Engineer: The target is antibiotic biosynthesis monooxygenase from Peptoniphilus: MKFFTRKILTKENYNKALELLKELRDKSRLEQGCIYYDLYSDVDSPYTIIINEEWENLEFQQKHTQSEHFKRIVPLVAELVKEKSPLIRFDELKEIK

The starting minibinder is: MIKKFKELGKLLKKEFPDLKIKSEYELLNDDKIMAIIEFEGKNFTFYINFIYDKNKKSFSYSSYSYTEDSKGIRKEIIEIAKEFLKKQ

Computed backbone of the complex, before any changes:
């Protein structure tokens, strides 16, 4: 199960949010069932951080939302964002051969 | 590789002039390059996410899958993108 969301920040909050999200990324990558957890910048929208993540199934993603790092970091990032963005669920990745 | 994703965006805009197409290109991760392309028609909106993995040297894609009205055109777009991305 693949998930995508944006964190839209102000210039002032960007570096603080990025450091928090790097910790969230690094700890999430160690969780069972995490296939990937990646951060991206947007070349056309400064101060936007994109989270792209994939979990083996919904149960592992639900366990992720109960983790210490999720419960601590996600609310802190939520205080820094300029606006709320939805969590978008994509179909599983398909390789182009 | 951002150039190739930008060229894909231009190709799709040319092939589907009746769609509003917005491309976003990402570069925070040294291992992967991602393009997210939003497609908006009269009665639907969907996204296709293309990823190039630098370690595997391969492309992958996924789509946001919740409008049946877009299924035919989404499938056509994916096939065109696959052919474009396979060519080096």

Analyst: All structures and binding outcomes here are computed, not measured.

Engineer: Binder Y25, in strand 1, shares a backbone hydrogen bond with target V43, and binder Y47, in strand 3, rests on target F90. Is Y25P/Y47D predicted to gain affinity?

Analyst: No, predicted affinity falls sharply, and no reliable pose emerges. Proline may disrupt strand pairing, and aspartate probably suits phenylalanine poorly.

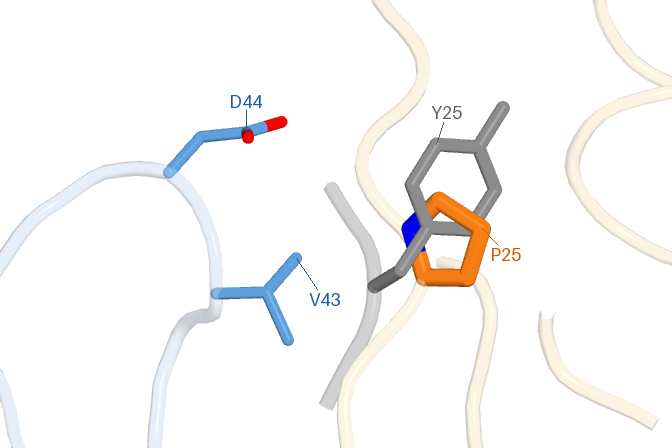
Y25P overlaid on the earlier pose near target V43 and D44, with the old side chain gray, the new orange and target residues blue. Throughout, dashed lines are the polar contacts of just the one model drawn; the text follows the consensus of the predictions, so the two can differ.

Engineer: Binder L28 touches target Y40, and binder I51 touches target L93. Which way does affinity move with L28R/I51Y?

Analyst: Downward, in the prediction. The pose is uncertain, but added charge or bulk may disturb these hydrophobic contacts.

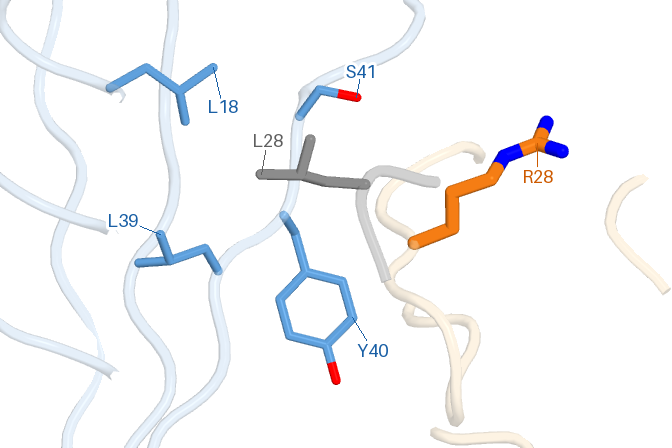
L28R overlaid on the earlier pose near target L39, Y40 and S41.

Engineer: Binder K32 makes a salt bridge with target D38 and touches target Y40. Binder Y61 pairs backbones with target K94 and lies against target I96. Does K32H/Y61L reduce affinity?

Analyst: Yes, modelled affinity seems to decrease, with no dependable pose. Mostly neutral histidine probably gives up the salt bridge, and leucine offers less surface.

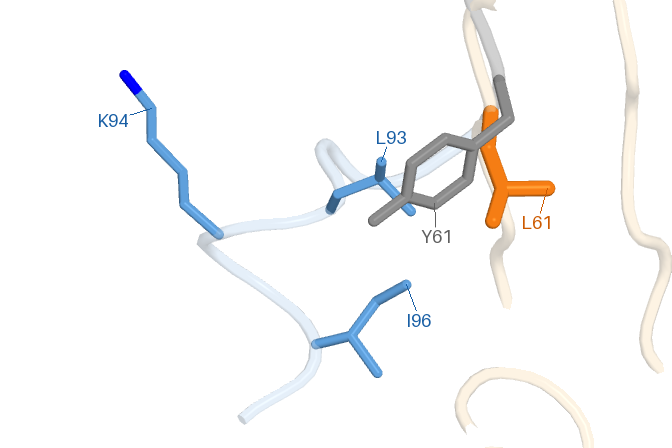
Y61L near target L93, K94 and I96.

Engineer: Binder S60, in strand 4, meets target L93, and binder K86, in helix 2, meets target I96 and K97. Does S60T/K86Q bring a gain?

Analyst: No, it reduces predicted affinity. The binder's placement is unclear, so contacts cannot explain why.

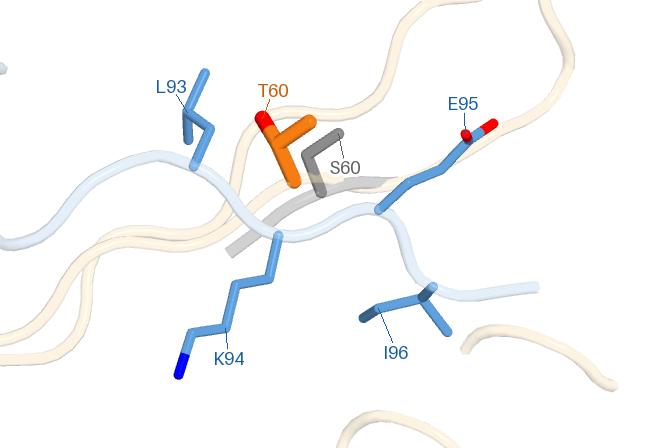
S60T overlaid on the earlier pose beside target L93 through I96.

Engineer: Binder E24 forms a salt bridge with target R6 but sits near negative target D42. Where does affinity go with E24R/Y47N, which also replaces the ring against target F90?

Analyst: Far downward, as computed, without a trustworthy pose. Arginine may repel target R6. Both candidates replacing binder Y47 fare very badly, suggesting its ring matters, though neither isolates it.

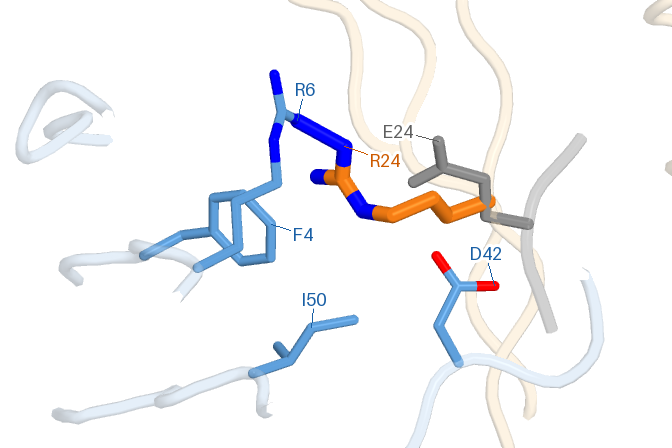
E24R near target F4, R6, D42 and I50.

Engineer: Binder E26 lies against target S41, I50 and the like-charged D42, while binder S60 touches target L93. Does E26V/S60F weaken binding?

Analyst: No, predicted affinity seems to increase, making this the running best. Binder V26 touches target V43 and pairs backbones with it, suggesting strand 1 has slid along. Binder L27 gains target F4, and binder F60 lies against target K94 and E95. Relieved repulsion and broader packing may both contribute.

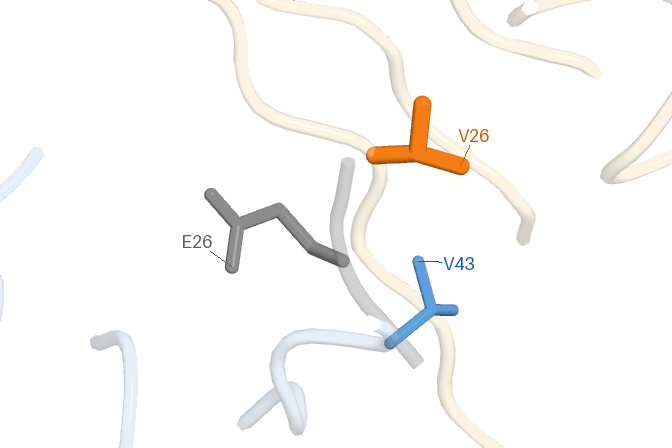
E26V beside target V43, with the old binder overlaid on the new pose.

Engineer: Binder M34, in strand 2, touches target Y40 and N52, and binder S63 pairs backbones with target D91. Does M34H/S63W improve on the new running best?

Analyst: No, computed affinity drops. Binder H34 touches target F4 and hydrogen-bonds to target Y40 but leaves target N52. Binder W63 keeps the pairing, while neighbouring S62 loses its bond to target D91. Flexible methionine may fit this aromatic patch better, or tryptophan may disturb strand 4.

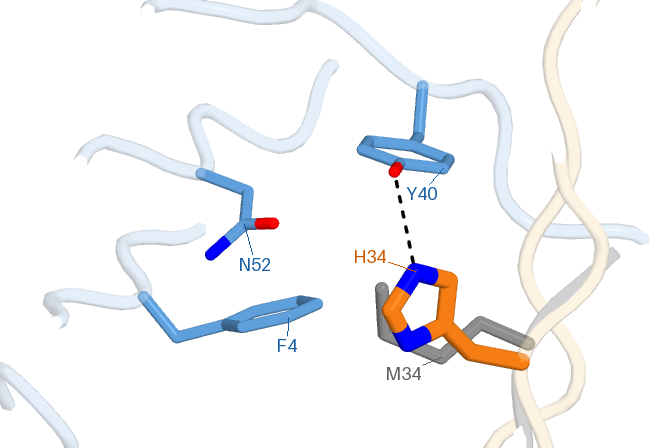
M34H near target F4, Y40 and N52.

Engineer: Binder F50 grazes target I96, while binder F59 packs and pairs backbones with it. Which direction does F50S/F59N take affinity?

Analyst: Downward, by prediction. The pose shifts, binder S50 has no stable target contact, and binder N59 loses the pairing. Contacts with target V43, F90 and L93 also go. The rings may support the binder's fold as well as its interface.

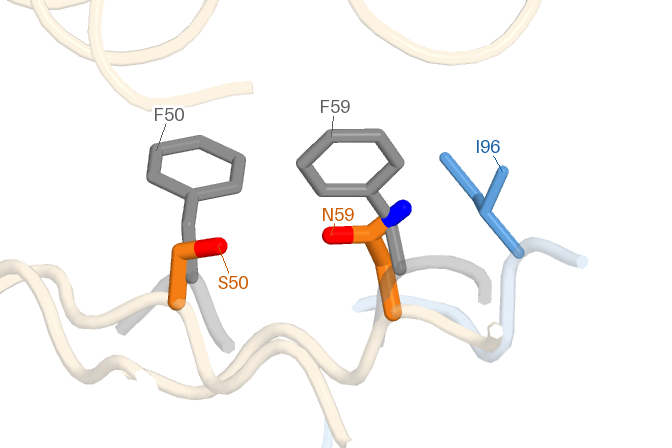
F59N and F50S with target I96.

Engineer: Binder L27 nestles among target F4, Y40, D42 and I50, while binder I48 only brushes target F90. Does L27N/I48Y lower affinity?

Analyst: Yes, it seems lower in the prediction. Binder N27 merely skims target Y40 and V43, binder Y48 stays marginal, and binder V26 loses its backbone bond. Binder E24 regains its salt bridge with target R6, but that apparently cannot replace hydrophobic packing.

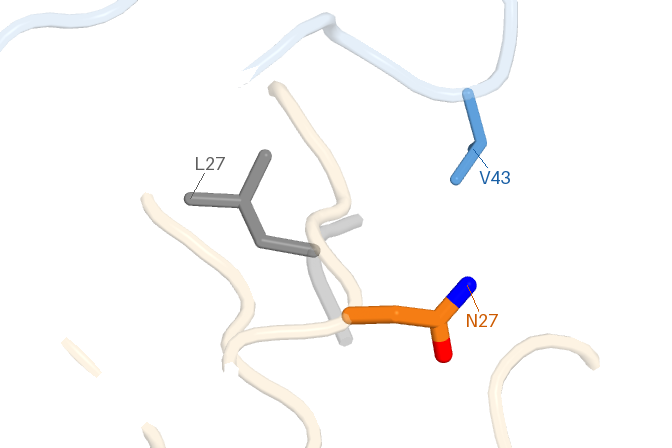
L27N near target V43, with the old binder overlaid on the new pose.

Engineer: Binder I36 touches target F4 and F90, and binder N49 also touches target F90. Does I36A/N49Q gain affinity?

Analyst: Yes, predicted affinity improves greatly, and this becomes the running best. Binder Q49 hydrogen-bonds to target K2 and N52 while still touching target F90. Binder A36 keeps target F4, which binder M34 now reaches too. Longer glutamine probably reaches polar partners as alanine makes room, though their contributions are not separated.

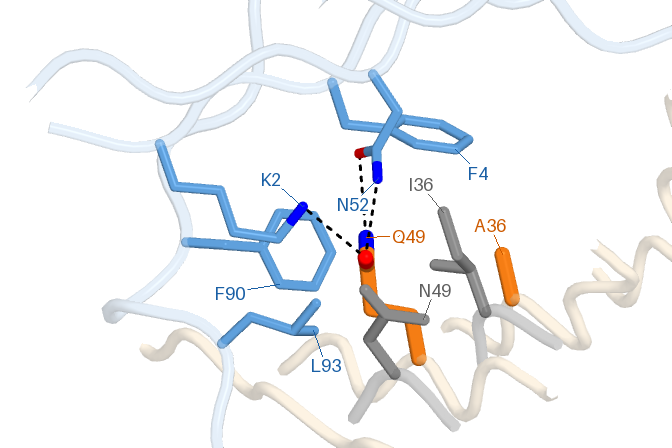
N49Q and I36A among target K2, F4, N52 and F90.

Engineer: Binder Y25 now hydrogen-bonds to target R6, and binder Y61 covers target K94 and I96. Which way does Y25F/Y61L move affinity?

Analyst: Downward, as modelled. Binder F25 still touches target R6 but lacks the hydrogen bond. Binder L61 keeps its backbone bond to target K94 but stops packing against it. Either loss could matter.

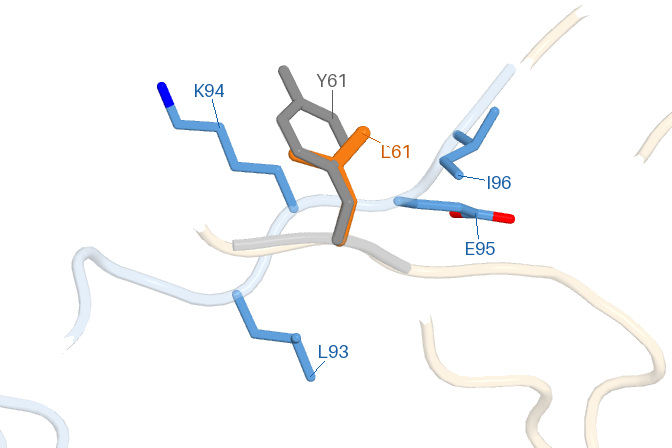
Y61L beside target L93 through I96.

Engineer: Binder K6, in helix 1, forms a salt bridge with target D44. Binder L28 bonds through its backbone to target S41 and touches target V43. Does K6R/L28K reduce affinity?

Analyst: No, computed affinity seems to increase, so both edits join the running best. Their contacts stay the same and do not explain the gain.

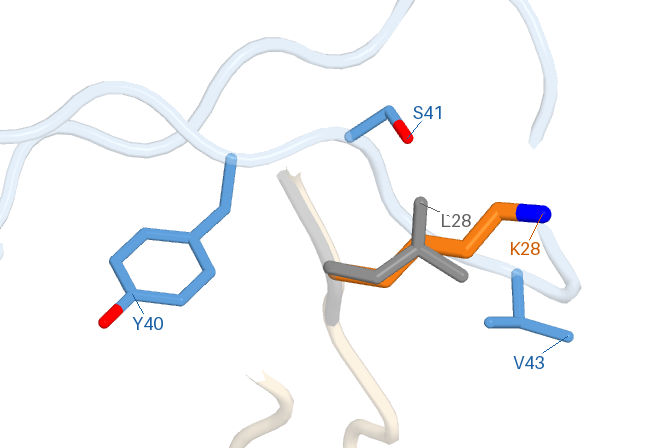
L28K near target Y40, S41 and V43.

Engineer: Binder S58 hydrogen-bonds to target E95, while binder S70 has no lasting target contact. Is S58K/S70A a gain?

Analyst: No, predicted affinity is about unchanged, and the running best stands. Binder K58 forms a salt bridge with target E95, and binder A70 stays uninvolved. One polar contact may simply substitute for another.

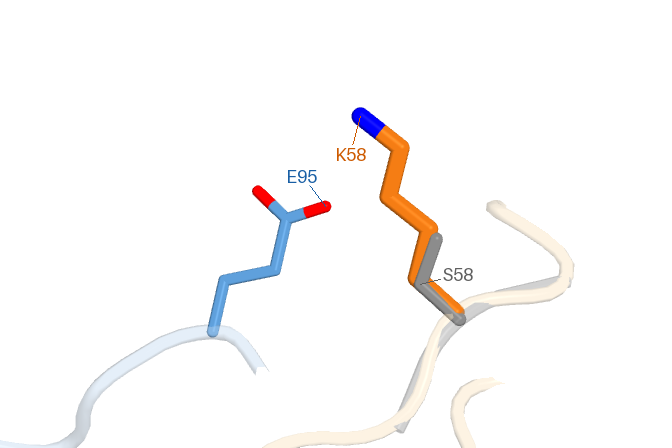
S58K beside target E95.

Engineer: Binder K28 pairs backbones with target S41, and binder K32 has its salt bridge with target D38. Where does K28H/K32D send affinity?

Analyst: Downward, in the prediction. Binder H28 keeps the pairing but loses another bond to target S41. Binder D32 hydrogen-bonds to target Y40 yet puts negative charge beside target D38, probably turning attraction into repulsion.

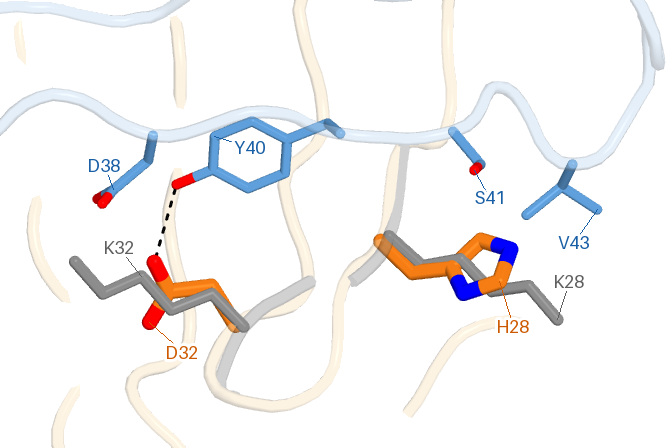
K28H and K32D near target D38, Y40, S41 and V43.

Engineer: Binder L27 occupies the patch around target F4 and I50. Binder N29 bonds to the backbone of target L39 and touches target Y40. Does L27Y/N29M cost affinity?

Analyst: Yes, modelled affinity seems to decrease. Binder M29 touches target D38 and Y40 without that bond. Binder Y27 keeps the patch and adds target S41, but binder A36 and Q49 lose packing against target F4 and K2, respectively. Crowding or the missing bond may be responsible.

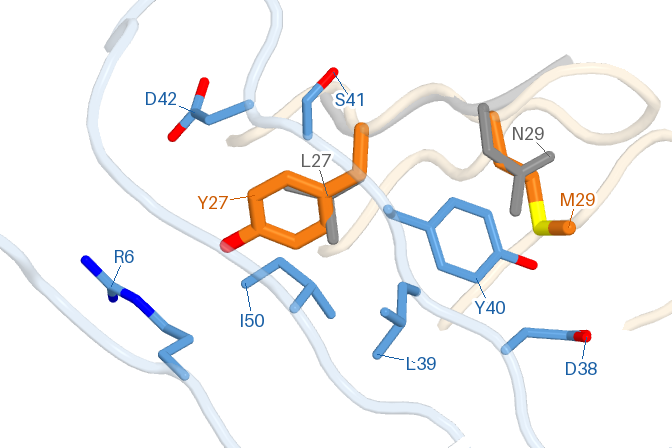
L27Y and N29M near target D38 through D42 and I50.

Engineer: Binder Q49 hydrogen-bonds to target K2 and N52, and binder S58 to target E95. Does Q49F/S58A raise affinity?

Analyst: No, predicted affinity falls steeply. Binder F49 touches target F4 and F90, and binder A58 touches target E95, but those hydrogen bonds vanish and binder Y47 leaves target F90. Position 49 probably needs a polar tip, though both edits could contribute.

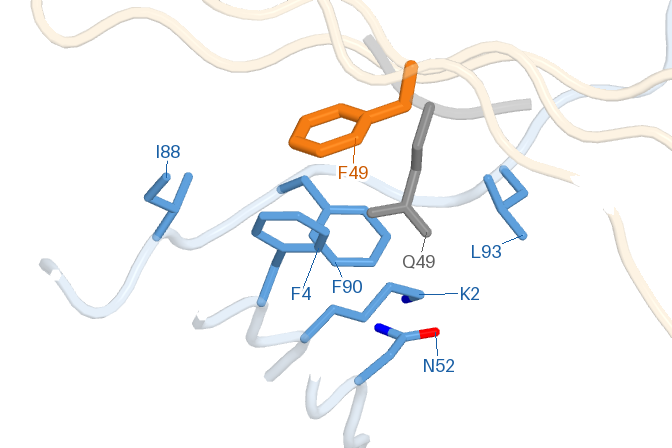
Q49F among target K2, F4, N52 and F90.

Engineer: Which design is best overall?

Analyst: The one carrying K6R/E26V/L28K/I36A/N49Q/S60F, predicted to bind far better than the start, with a confidently modelled interface: MIKKFRELGKLLKKEFPDLKIKSEYVLKNDDKIMAAIEFEGKNFTFYIQFIYDKNKKSFFYSSYSYTEDSKGIRKEIIEIAKEFLKKQ

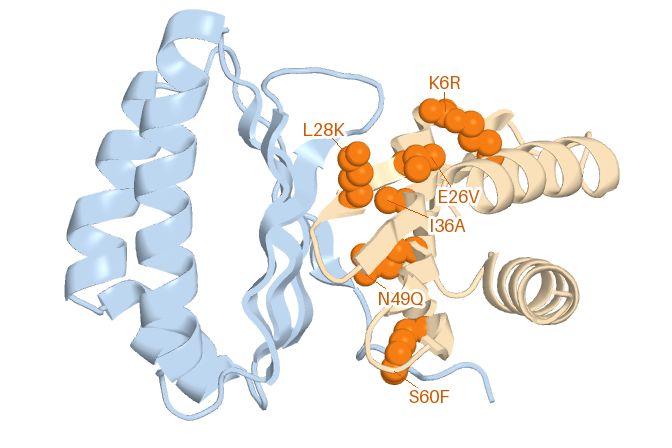
The final complex, with the target pale blue, the binder pale orange and changed side chains as orange spheres.

Engineer: What does this target want from a binder?

Analyst: The predictions favor backbone pairing along two edges: binder V26 and K28 with target V43 and S41, and binder F59, Y61 and S63 with target I96, K94 and D91.

Around target F4 and Y40, they favor nonpolar binder L27 and M34 with small A36. Along the target's tail, they favor aromatic binder Y47, F59, F60 and Y61. Polar groups do best with matching partners: binder Q49 with target K2 and N52, binder Y25 with target R6, binder N29 with target L39's backbone, and positive binder K32 and R6 with target D38 and D44.

Because the edits come in pairs, individual preferences remain inferences. Still, the predictions argue against proline in a pairing strand, acidic side chains facing target D38 or D42 without a compensating partner, small polar replacements for packed hydrophobic residues, and trading hydrogen bonds for bulk.